Designing a minibinder against TnpV

How can a small protein grip a surface that mixes oily side chains with charges of both signs? Burying nonpolar groups is generally favorable, but a buried polar group needs a partner to replace the water it loses. This is the problem posed by a site built from helices, strands and loops on the TnpV protein of Eubacteriales.

Target sequence: MTVDNFLEFFNFNNSIQSYEKINYDGTKIPKYALEEVIDEPGNKEYNYYSYNFKTGNYNMRRLYWNEGIFTHYLYHQKRDELQEMLNDGSLYKTIMQQVIDTDKKIDDTVKKLENSNNDIQLAKRNNDIEKYKKLLNNLRLIVREDVYKNMVFV

Starting minibinder, 68 residues: MKEENKKKVEKVLKELADMPKHEQYDKAKEFYEKIKDESEEEKQAVAQYLYEEGYSFGSGFIAEQLDD

Computed backbone of the complex, before any changes:
């Protein structure tokens, strides 16, 4: 995204910028910026911008799904922490690592609980693939909600 | 975007089917090694194509490397 397009389309009214600015032809532009694009039930989307000194353009990343959920929590509940990560350029790495860690915790927990769940094991032994998938998916949803509550919304 | 890099993207997208998110991160690192010597403009084009095809980790990983 060019700097001119950034200045035209960036939502300055619903956003956060790094304290560090770049001097671009007499205009001060943020080194890092984040804007809220969508905040709806089940859909949280953000644009993350970082100025690229090699190209003179912004690198843009859309944060949606799990990344959007984590960003939404920071944006509305942890503004000071979000500002610090934005200022030092660590925001995207932090969000990615949290998505990886929570997904791994969910998978590990589901595997553990599946092995001790009599209904799931019975469906598996009976080769009832449809019932097995349904029970496993339900377990995964329950585990996901618990993992997010304990690891993300803290 | 170069046709050979488009084929690399299409291959990695097939490999991601049924892959958990934490494994997709390692795949994104592996994929980046295949294009790390490309120009900044080509890497941006590849990142955009991965984003449009729904591989956000692959796209975001490339964008993060371009920040350095």
């Amino acid at each position: 995204m060019t700097v001119d397009n950034f200045l035209e389309f960036f939502n300055f009214n619903n956003s956060i910028q790094s304290y560090e600015k770049i001097n671009y032809d007499g205009t001060k532009i943020p080194k890092y910026a984040l804007e809220e694009v969508i905040d709806e039930p089940g859909n949280k989307e953000y644009n993350y911008y970082s100025y690229n000194f090699k190209t003179g353009n912004y690198n843009m990343r859309r944060l949606y799904w799990n990344e959007g959920i984590f960003t939404h929590y920071l944006y509305h509940q942890k503004r000071d922490e979000l500002q610090e990560m934005l200022n030092d350029g660590s925001l995207y790495k932090t969000i990615m690592q949290q998505v990886i860690d929570t997904d791994k915790k969910i998978d590990d927990t589901v595997k553990k609980l599946e092995n001790s769940n009599n209904d799931i094991q019975l469906a598996k032994r009976n080769n009832d693939i449809e019932k097995y998938k349904k029970l496993l998916n339900n377990l995964r949803l329950i585990v996901r909600e618990d993992v997010y509550k304990n690891m993300v919304f803290v | 975007m170069k046709e050979e890099n488009k084929k690399k993207v299409e291959k990695v997208l097939k490999e991601l089917a049924d892959m958990p998110k934490h494994e997709q991160y390692d795949k994104a690192k592996e994929f980046y090694e295949k294009i790390k010597d490309e120009s900044e403009e080509e890497k941006q084009a590849v990142a955009q194509y991965l984003y449009e095809e729904g591989y956000s980790f692959g796209s975001g990983f490339i964008a993060e490397q371009l920040d350095d």

All structures and outcomes here are computed predictions, and none has been checked by experiment. Each design adds substitutions to the baseline, the best binder so far. Residues belong to the binder unless identified as the target's.

The starting binder has no reliably predicted position on the target. What does S56Y+A63E+E64W, all in helix 4, do for it?

Result: The predicted effect is negative. Two aromatic rings and an acid leave the placement uncertain, so no contact explains the decline.

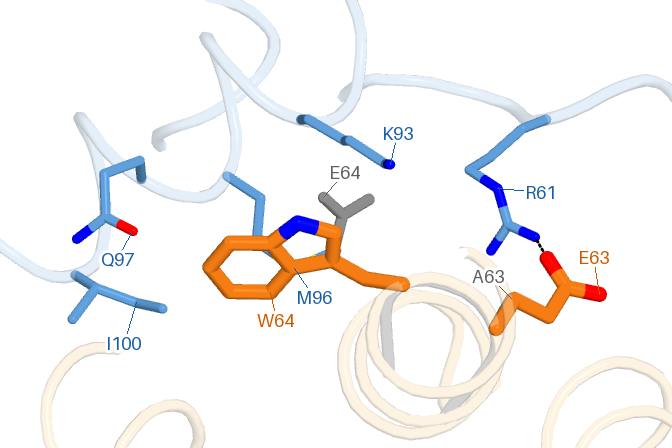
E64W and A63E near target Arg61, Lys93 and Met96, with the old binder laid onto the new pose, old side chains gray, new ones orange and target residues blue. Only one of the repeated predictions is pictured each time, with dashes for its possible hydrogen bonds; the description keeps to bonds found in a majority of the models.

What about K21Q+A63V+L66R, which removes a positive charge from helix 2 and adds one to helix 4?

Result: The design underperforms in silico. Neither version docks convincingly enough to show why.

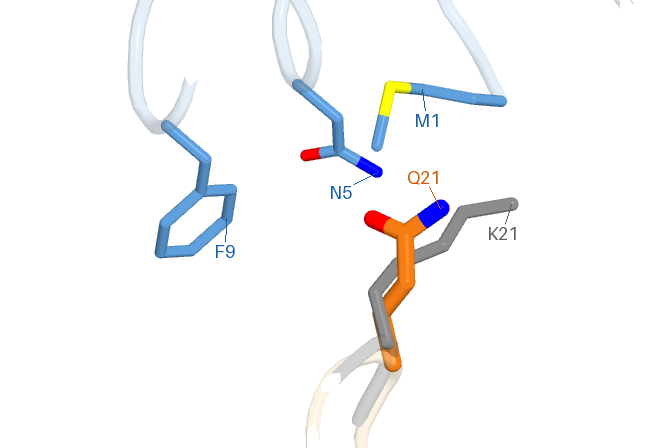
K21Q near target Met1, Asn5 and Phe9, with the old binder overlaid on the new pose.

How does helix 4 respond to F57M+G60A+E64Y?

Result: Predicted affinity is lower. Alanine usually suits a helix better than glycine, but this combination yields no well-defined complex.

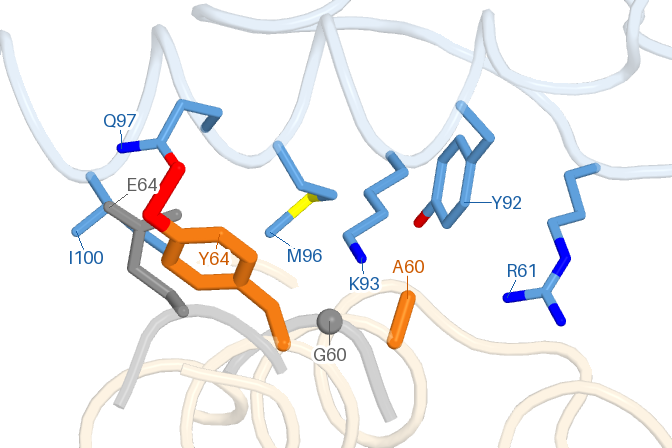
E64Y and G60A near target Arg61, Tyr92 and Met96, with the old binder overlaid on the new pose.

What follows from F57I+L66I+D67E, which changes shapes in helix 4 while preserving charge?

Result: It is predicted to be deleterious. The binding geometry stays unresolved, and so does the cause.

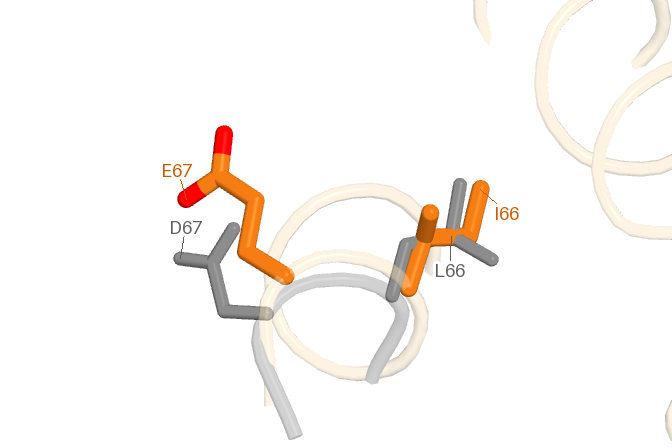
D67E and L66I, with the old binder overlaid on the new pose and no target residue close enough to draw.

How does K21L+Y51W+E64D fare, spread over helices 2, 3 and 4?

Result: The predicted effect is negative. A nonpolar replacement for lysine, a larger ring and a shorter acid give no trustworthy contacts to interpret.

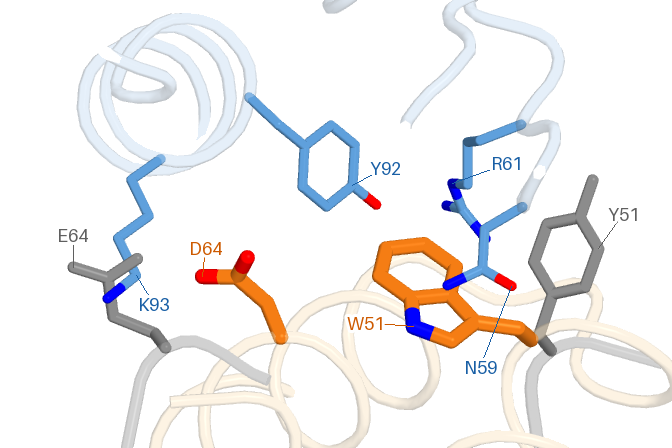
Y51W and E64D near target Asn59, Arg61 and Tyr92, with the old binder overlaid on the new pose.

And K21R+E40Q+A63F, in the same three helices?

Result: Predicted affinity is lower. With an acid neutralized and a ring added, placement remains uncertain, and the starting sequence is still the baseline.

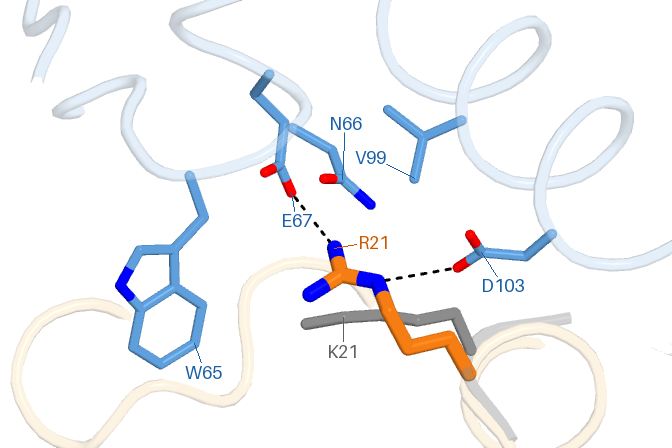
K21R near target Asn66, Val99 and Asp103.

What happens with K21L+K34L+Y51L, which puts leucines into helices 2 and 3?

Result: The design outperforms in silico and becomes the baseline. A well-defined complex appears. Leu21 rests against target Asp103 and hydrogen-bonds to it through the backbone, Leu51 lies against target Arg62, and Leu34 makes no consistent contact. Charged side chains have nonpolar stems that leucine can cover, which may help here. K21L also appeared in a losing combination, so it does not guarantee a gain.

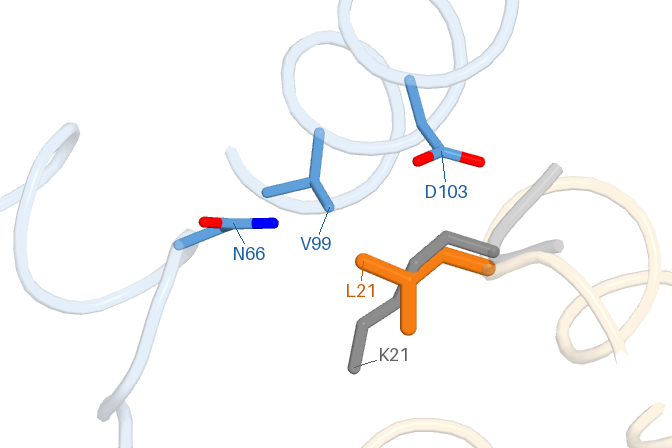
K21L beside target Asn66, Val99 and Asp103.

What does P20Y+Q44L+D67S do, in the loop before helix 2 and in helices 3 and 4?

Result: The predicted effect is strongly negative. In the baseline, Pro20 grazes target Asp103 and Asp107, and Gln44 hydrogen-bonds to target Asn59. Asp67 bonds to target Ser50 and Asn59 and forms a salt bridge with target Arg61. Leucine's side chain cannot hydrogen-bond and serine has no charge, which may be why the defined complex is lost.

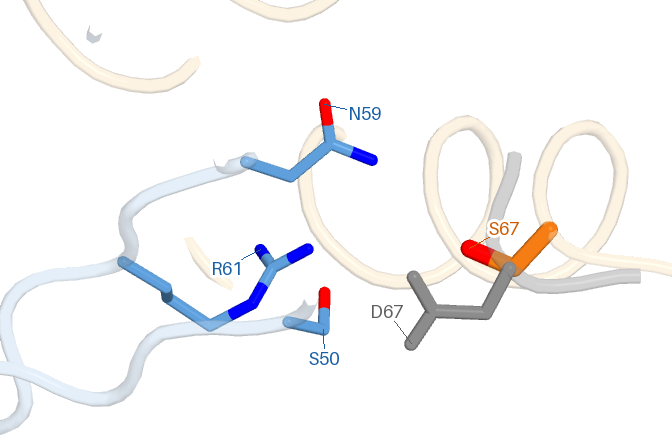
D67S beside target Ser50, Asn59 and Arg61.

How about Y25R+A63S, in helices 2 and 4?

Result: Predicted affinity is much lower. Tyr25 covers target Met96 and Ile100, while Ala63 sits against target Arg61 and bonds to it through the backbone. The new design has no reliable placement. Arginine plausibly suits that oily patch poorly, although the serine may contribute.

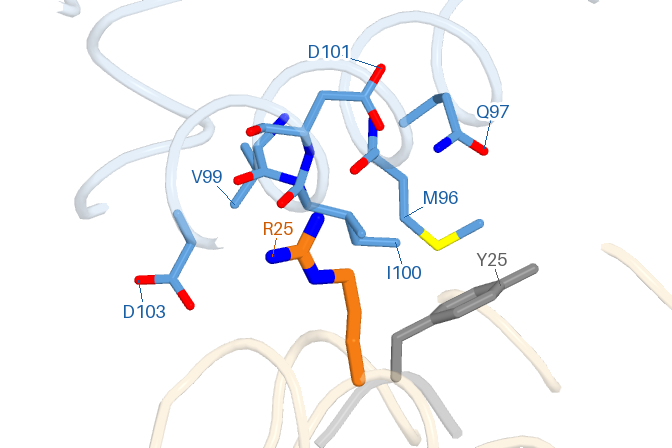
Y25R near target Met96 and Ile100, with the variant overlaid on the earlier pose.

What comes of trimming side chains in helices 2, 3 and 4 with Y25F+E41D+S56G?

Result: The design underperforms badly in silico and no longer docks convincingly. In the baseline, Glu41 brushes target Thr55 and Ser56 touches target Tyr64. Phenylalanine keeps the ring that covers target Met96 and Ile100, so that ring alone seems insufficient. The missing hydroxyl, the shorter acid or glycine's flexibility could each matter.

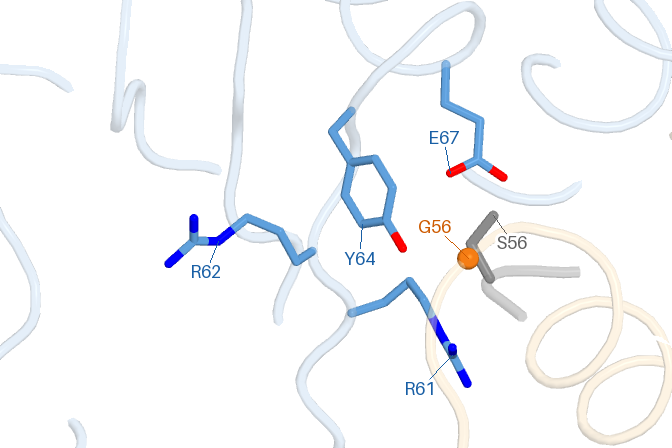
S56G near target Arg62 and Tyr64.

Where does P20N+A28M+A47H lead, changing the loop and helices 2 and 3?

Result: Predicted affinity is much higher, and this becomes the baseline. Where proline only grazed the surface, Asn20 hydrogen-bonds to target Asp107. His47 reaches the backbone of target Met60, whereas alanine had no lasting contact. Position 28 has no steady partner before or after.

Nearby, Leu21 gains contact with target Val99, and His22 moves its side-chain bond from target Asp103 to target Asp107. Elsewhere, Glu40 loses its bond to target Asn52. The new polar partners at 20 and 47 are a likely source of the gain, though neither is tested alone.

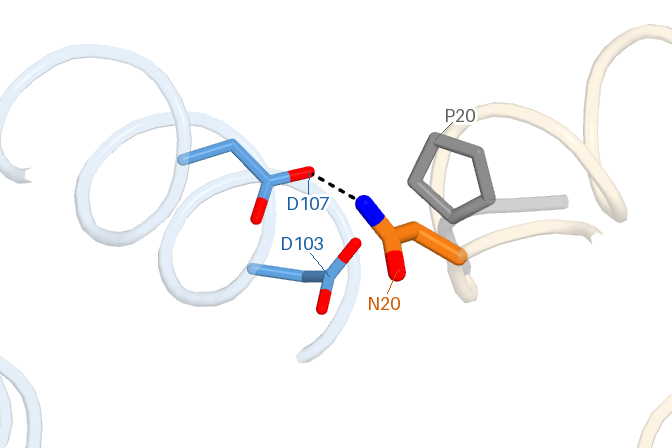
P20N beside target Asp103 and Asp107.

What is the effect of L21S+A63V+D67W, in helices 2 and 4?

Result: It is predicted to be strongly deleterious, and placement becomes uncertain. Serine offers less surface than Leu21 to target Val99 and Asp103, and valine may crowd target Arg61 where alanine fits. Tryptophan cannot reproduce the salt bridge from Asp67 to that arginine.

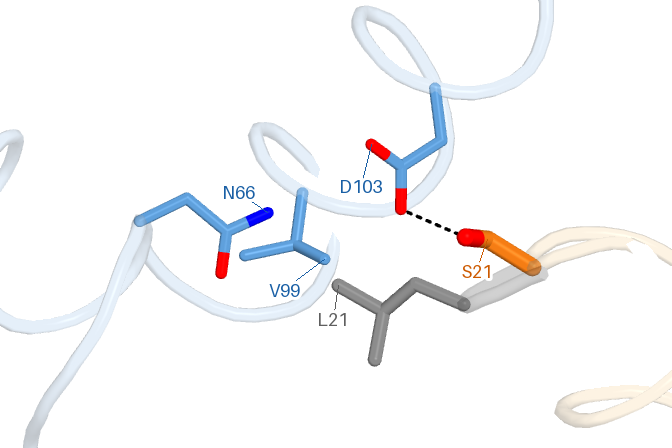
L21S near target Val99 and Asp103.

Suppose A63E+E64I shifts an acid one position along helix 4: what then?

Result: Predicted affinity is far lower. Glu64 pairs with target Arg61 and leans on target Tyr92, with Ala63 tucked against the same arginine. After the swap, no dependable complex remains. One step turns a helical side chain by about a hundred degrees, so the relocated acid probably cannot do the same job.

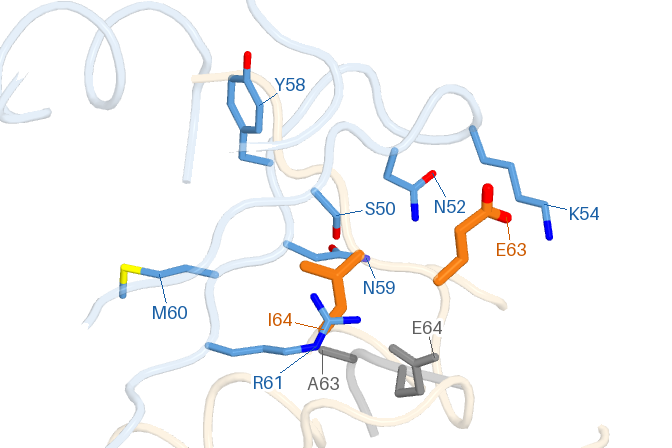
E64I and A63E near target Asn59, Met60 and Arg61, with the variant overlaid on the earlier pose.

How do helices 2 and 3 take H22S+Y25R+L51Y?

Result: The predicted effect is strongly negative, with no settled geometry. The design replaces His22, which touches target Asp103, Lys104 and Asp107, and Leu51, which lies against target Met60 and Arg62. It also again puts a charge where Tyr25 covers target Met96 and Ile100. Any of these could be responsible.

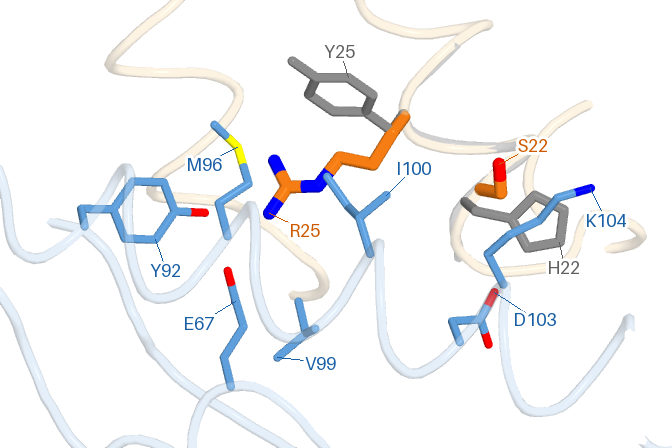
Y25R and H22S near target Met96, Ile100 and Asp103, with the variant overlaid on the earlier pose.

What if E40F+L51F+E64L makes helices 3 and 4 more hydrophobic?

Result: The design underperforms by a wide margin in silico, although it still docks. Phe40 presses on target Lys54 and Thr55, which Glu40 only brushed, but Phe51 merely skims target Arg62, where leucine sat closely. Leu64 touches target Tyr92 and Lys93 while giving up the salt bridge to target Arg61.

Phe61 gains contact with target Met96, but the hydrogen bonds of His47 and Ala63 disappear, as does contact between Ser56 and target Arg62. The added oily contact apparently cannot repay these losses.

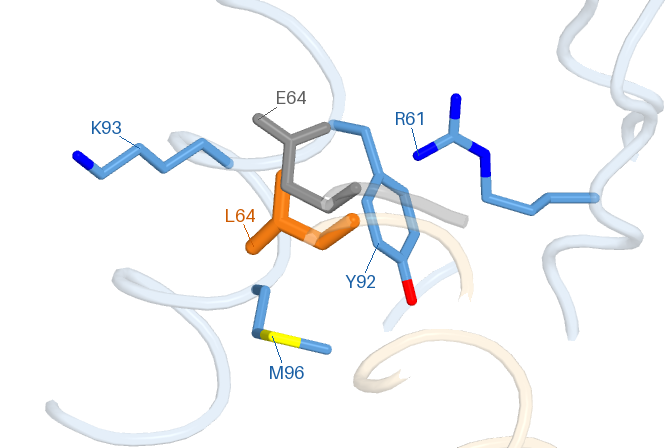
E64L among target Arg61, Tyr92, Lys93 and Met96.

What should we expect from V9T+E23K, which adds a hydroxyl to helix 1 and reverses a charge in helix 2?

Result: The predicted effect is positive, and both substitutions join the baseline. Neither Val9 nor Thr9 has a steady target contact. Glu23 had none either, and Lys23 lies near target Lys111, a pairing that should repel. His22 returns its side-chain bond to target Asp103 and now rests against target Asp107. These contacts do not clearly explain the gain.

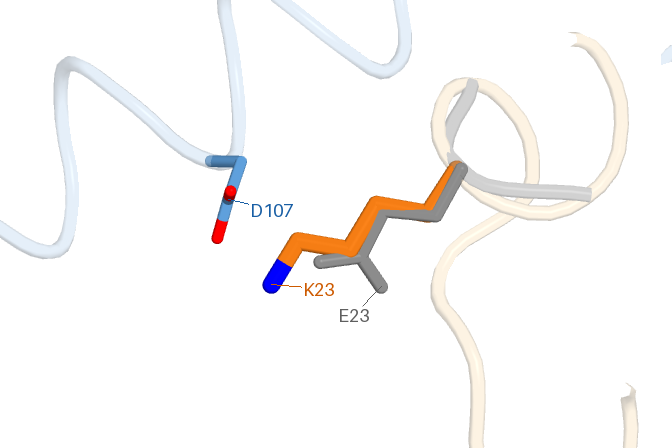
E23K near target Asp107.

How does F61Y+A63G+D67E, a set of small changes in helix 4, compare?

Result: Predicted affinity is much lower, and the placement is unreliable. Phe61 only skims target Tyr92 and Met96, while Ala63 and Asp67 both engage target Arg61. Glycine removes a methyl group and may loosen the helix. Glutamate keeps the charge but may be too long for the bonds to target Ser50 and Asn59.

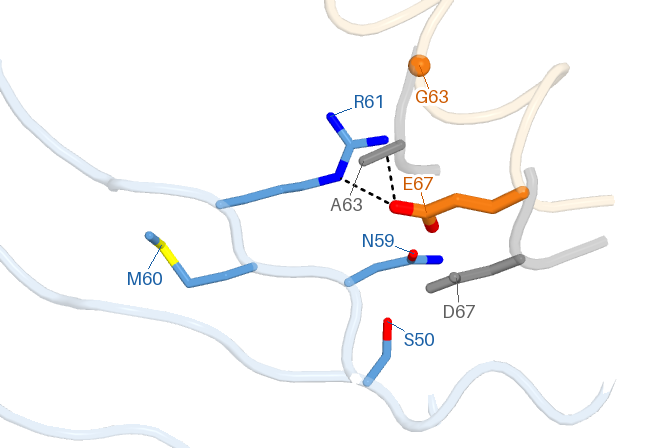
D67E and A63G beside target Ser50, Asn59 and Arg61.

What does L21S+H22R+S56K do by adding positive charge to helices 2 and 4?

Result: It is predicted to be highly deleterious. Leu21 and His22 fit around target Asp103, and Ser56 nestles against target Arg62 and Tyr64, but the new design has no clear docking. Lost leucine surface, a bulky arginine or a lysine beside target Arg62 might each be to blame.

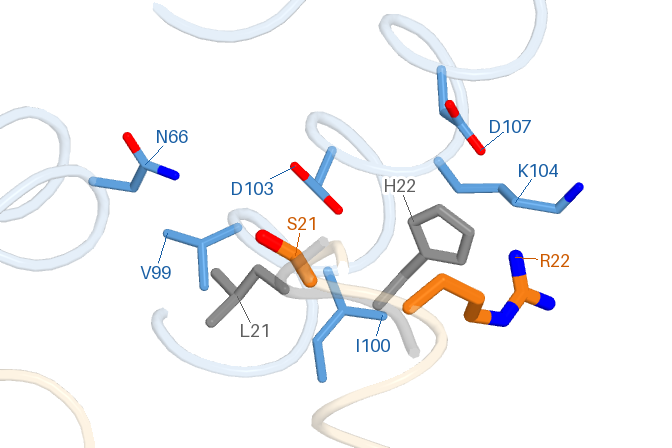
H22R and L21S near target Val99, Asp103 and Asp107, with the variant overlaid on the earlier pose.

What happens when E10D+E52D shortens acids in helices 1 and 3?

Result: It is predicted to be about neutral, and the baseline stays. Neither position steadily touches the target before or after. His22 gains a bond to target Asp107 and Leu51 a contact with target Met60, without evident benefit.

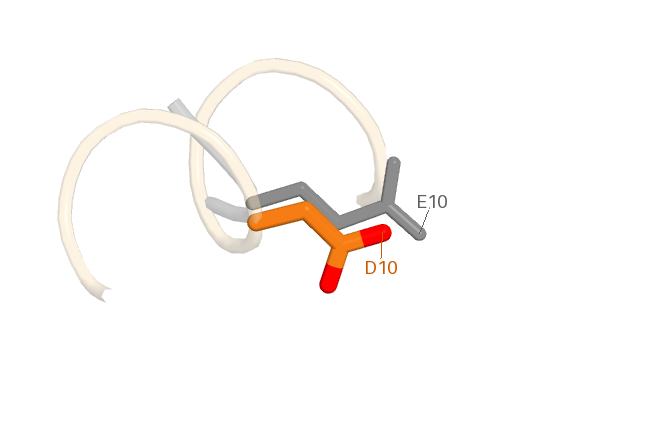
E10D, with no target residue close enough to draw.

The best design overall carries V9T+P20N+K21L+E23K+A28M+K34L+A47H+Y51L. It far outperforms the start in silico and has a confidently predicted interface.

Its sequence: MKEENKKKTEKVLKELADMNLHKQYDKMKEFYELIKDESEEEKQAVHQYLLEEGYSFGSGFIAEQLDD

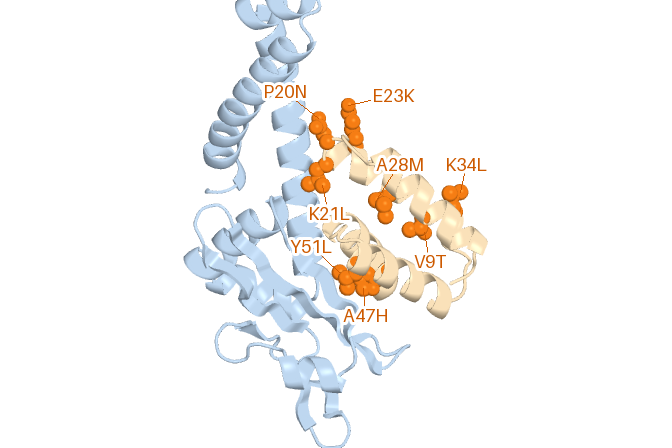
The whole final complex, with the target pale blue, the binder pale orange and side chains that differ from the start as orange spheres.

So what does this target want? Along its helical face, the predictions favor compact hydrogen-bonding residues, Asn20 and His22, opposite target Asp107 and Asp103. They also favor nonpolar cover next door, with Leu21 on target Val99 and the rings of Tyr25 and Phe57 on target Met96 and Ile100.

Along the strands and loops, they favor well-placed polar groups: Glu40 for target Lys54, Gln44 for target Asn59 and His47 for the backbone of target Met60. Leu51 and the small Ser56 lie against target Arg62. Target Arg61 is held by the small Ala63 and the acids Glu64 and Asp67, with Asp67 also reaching target Ser50 and Asn59.

The predictions argue against trading those acids for oily groups, putting charge at position 25, or changing the size of residues 56 and 63. Even conservative combinations fare poorly at the interface. Because the substitutions always come in groups, these preferences are inferences about a pattern: oily patches are covered, and polar groups meet partners of suitable charge and reach.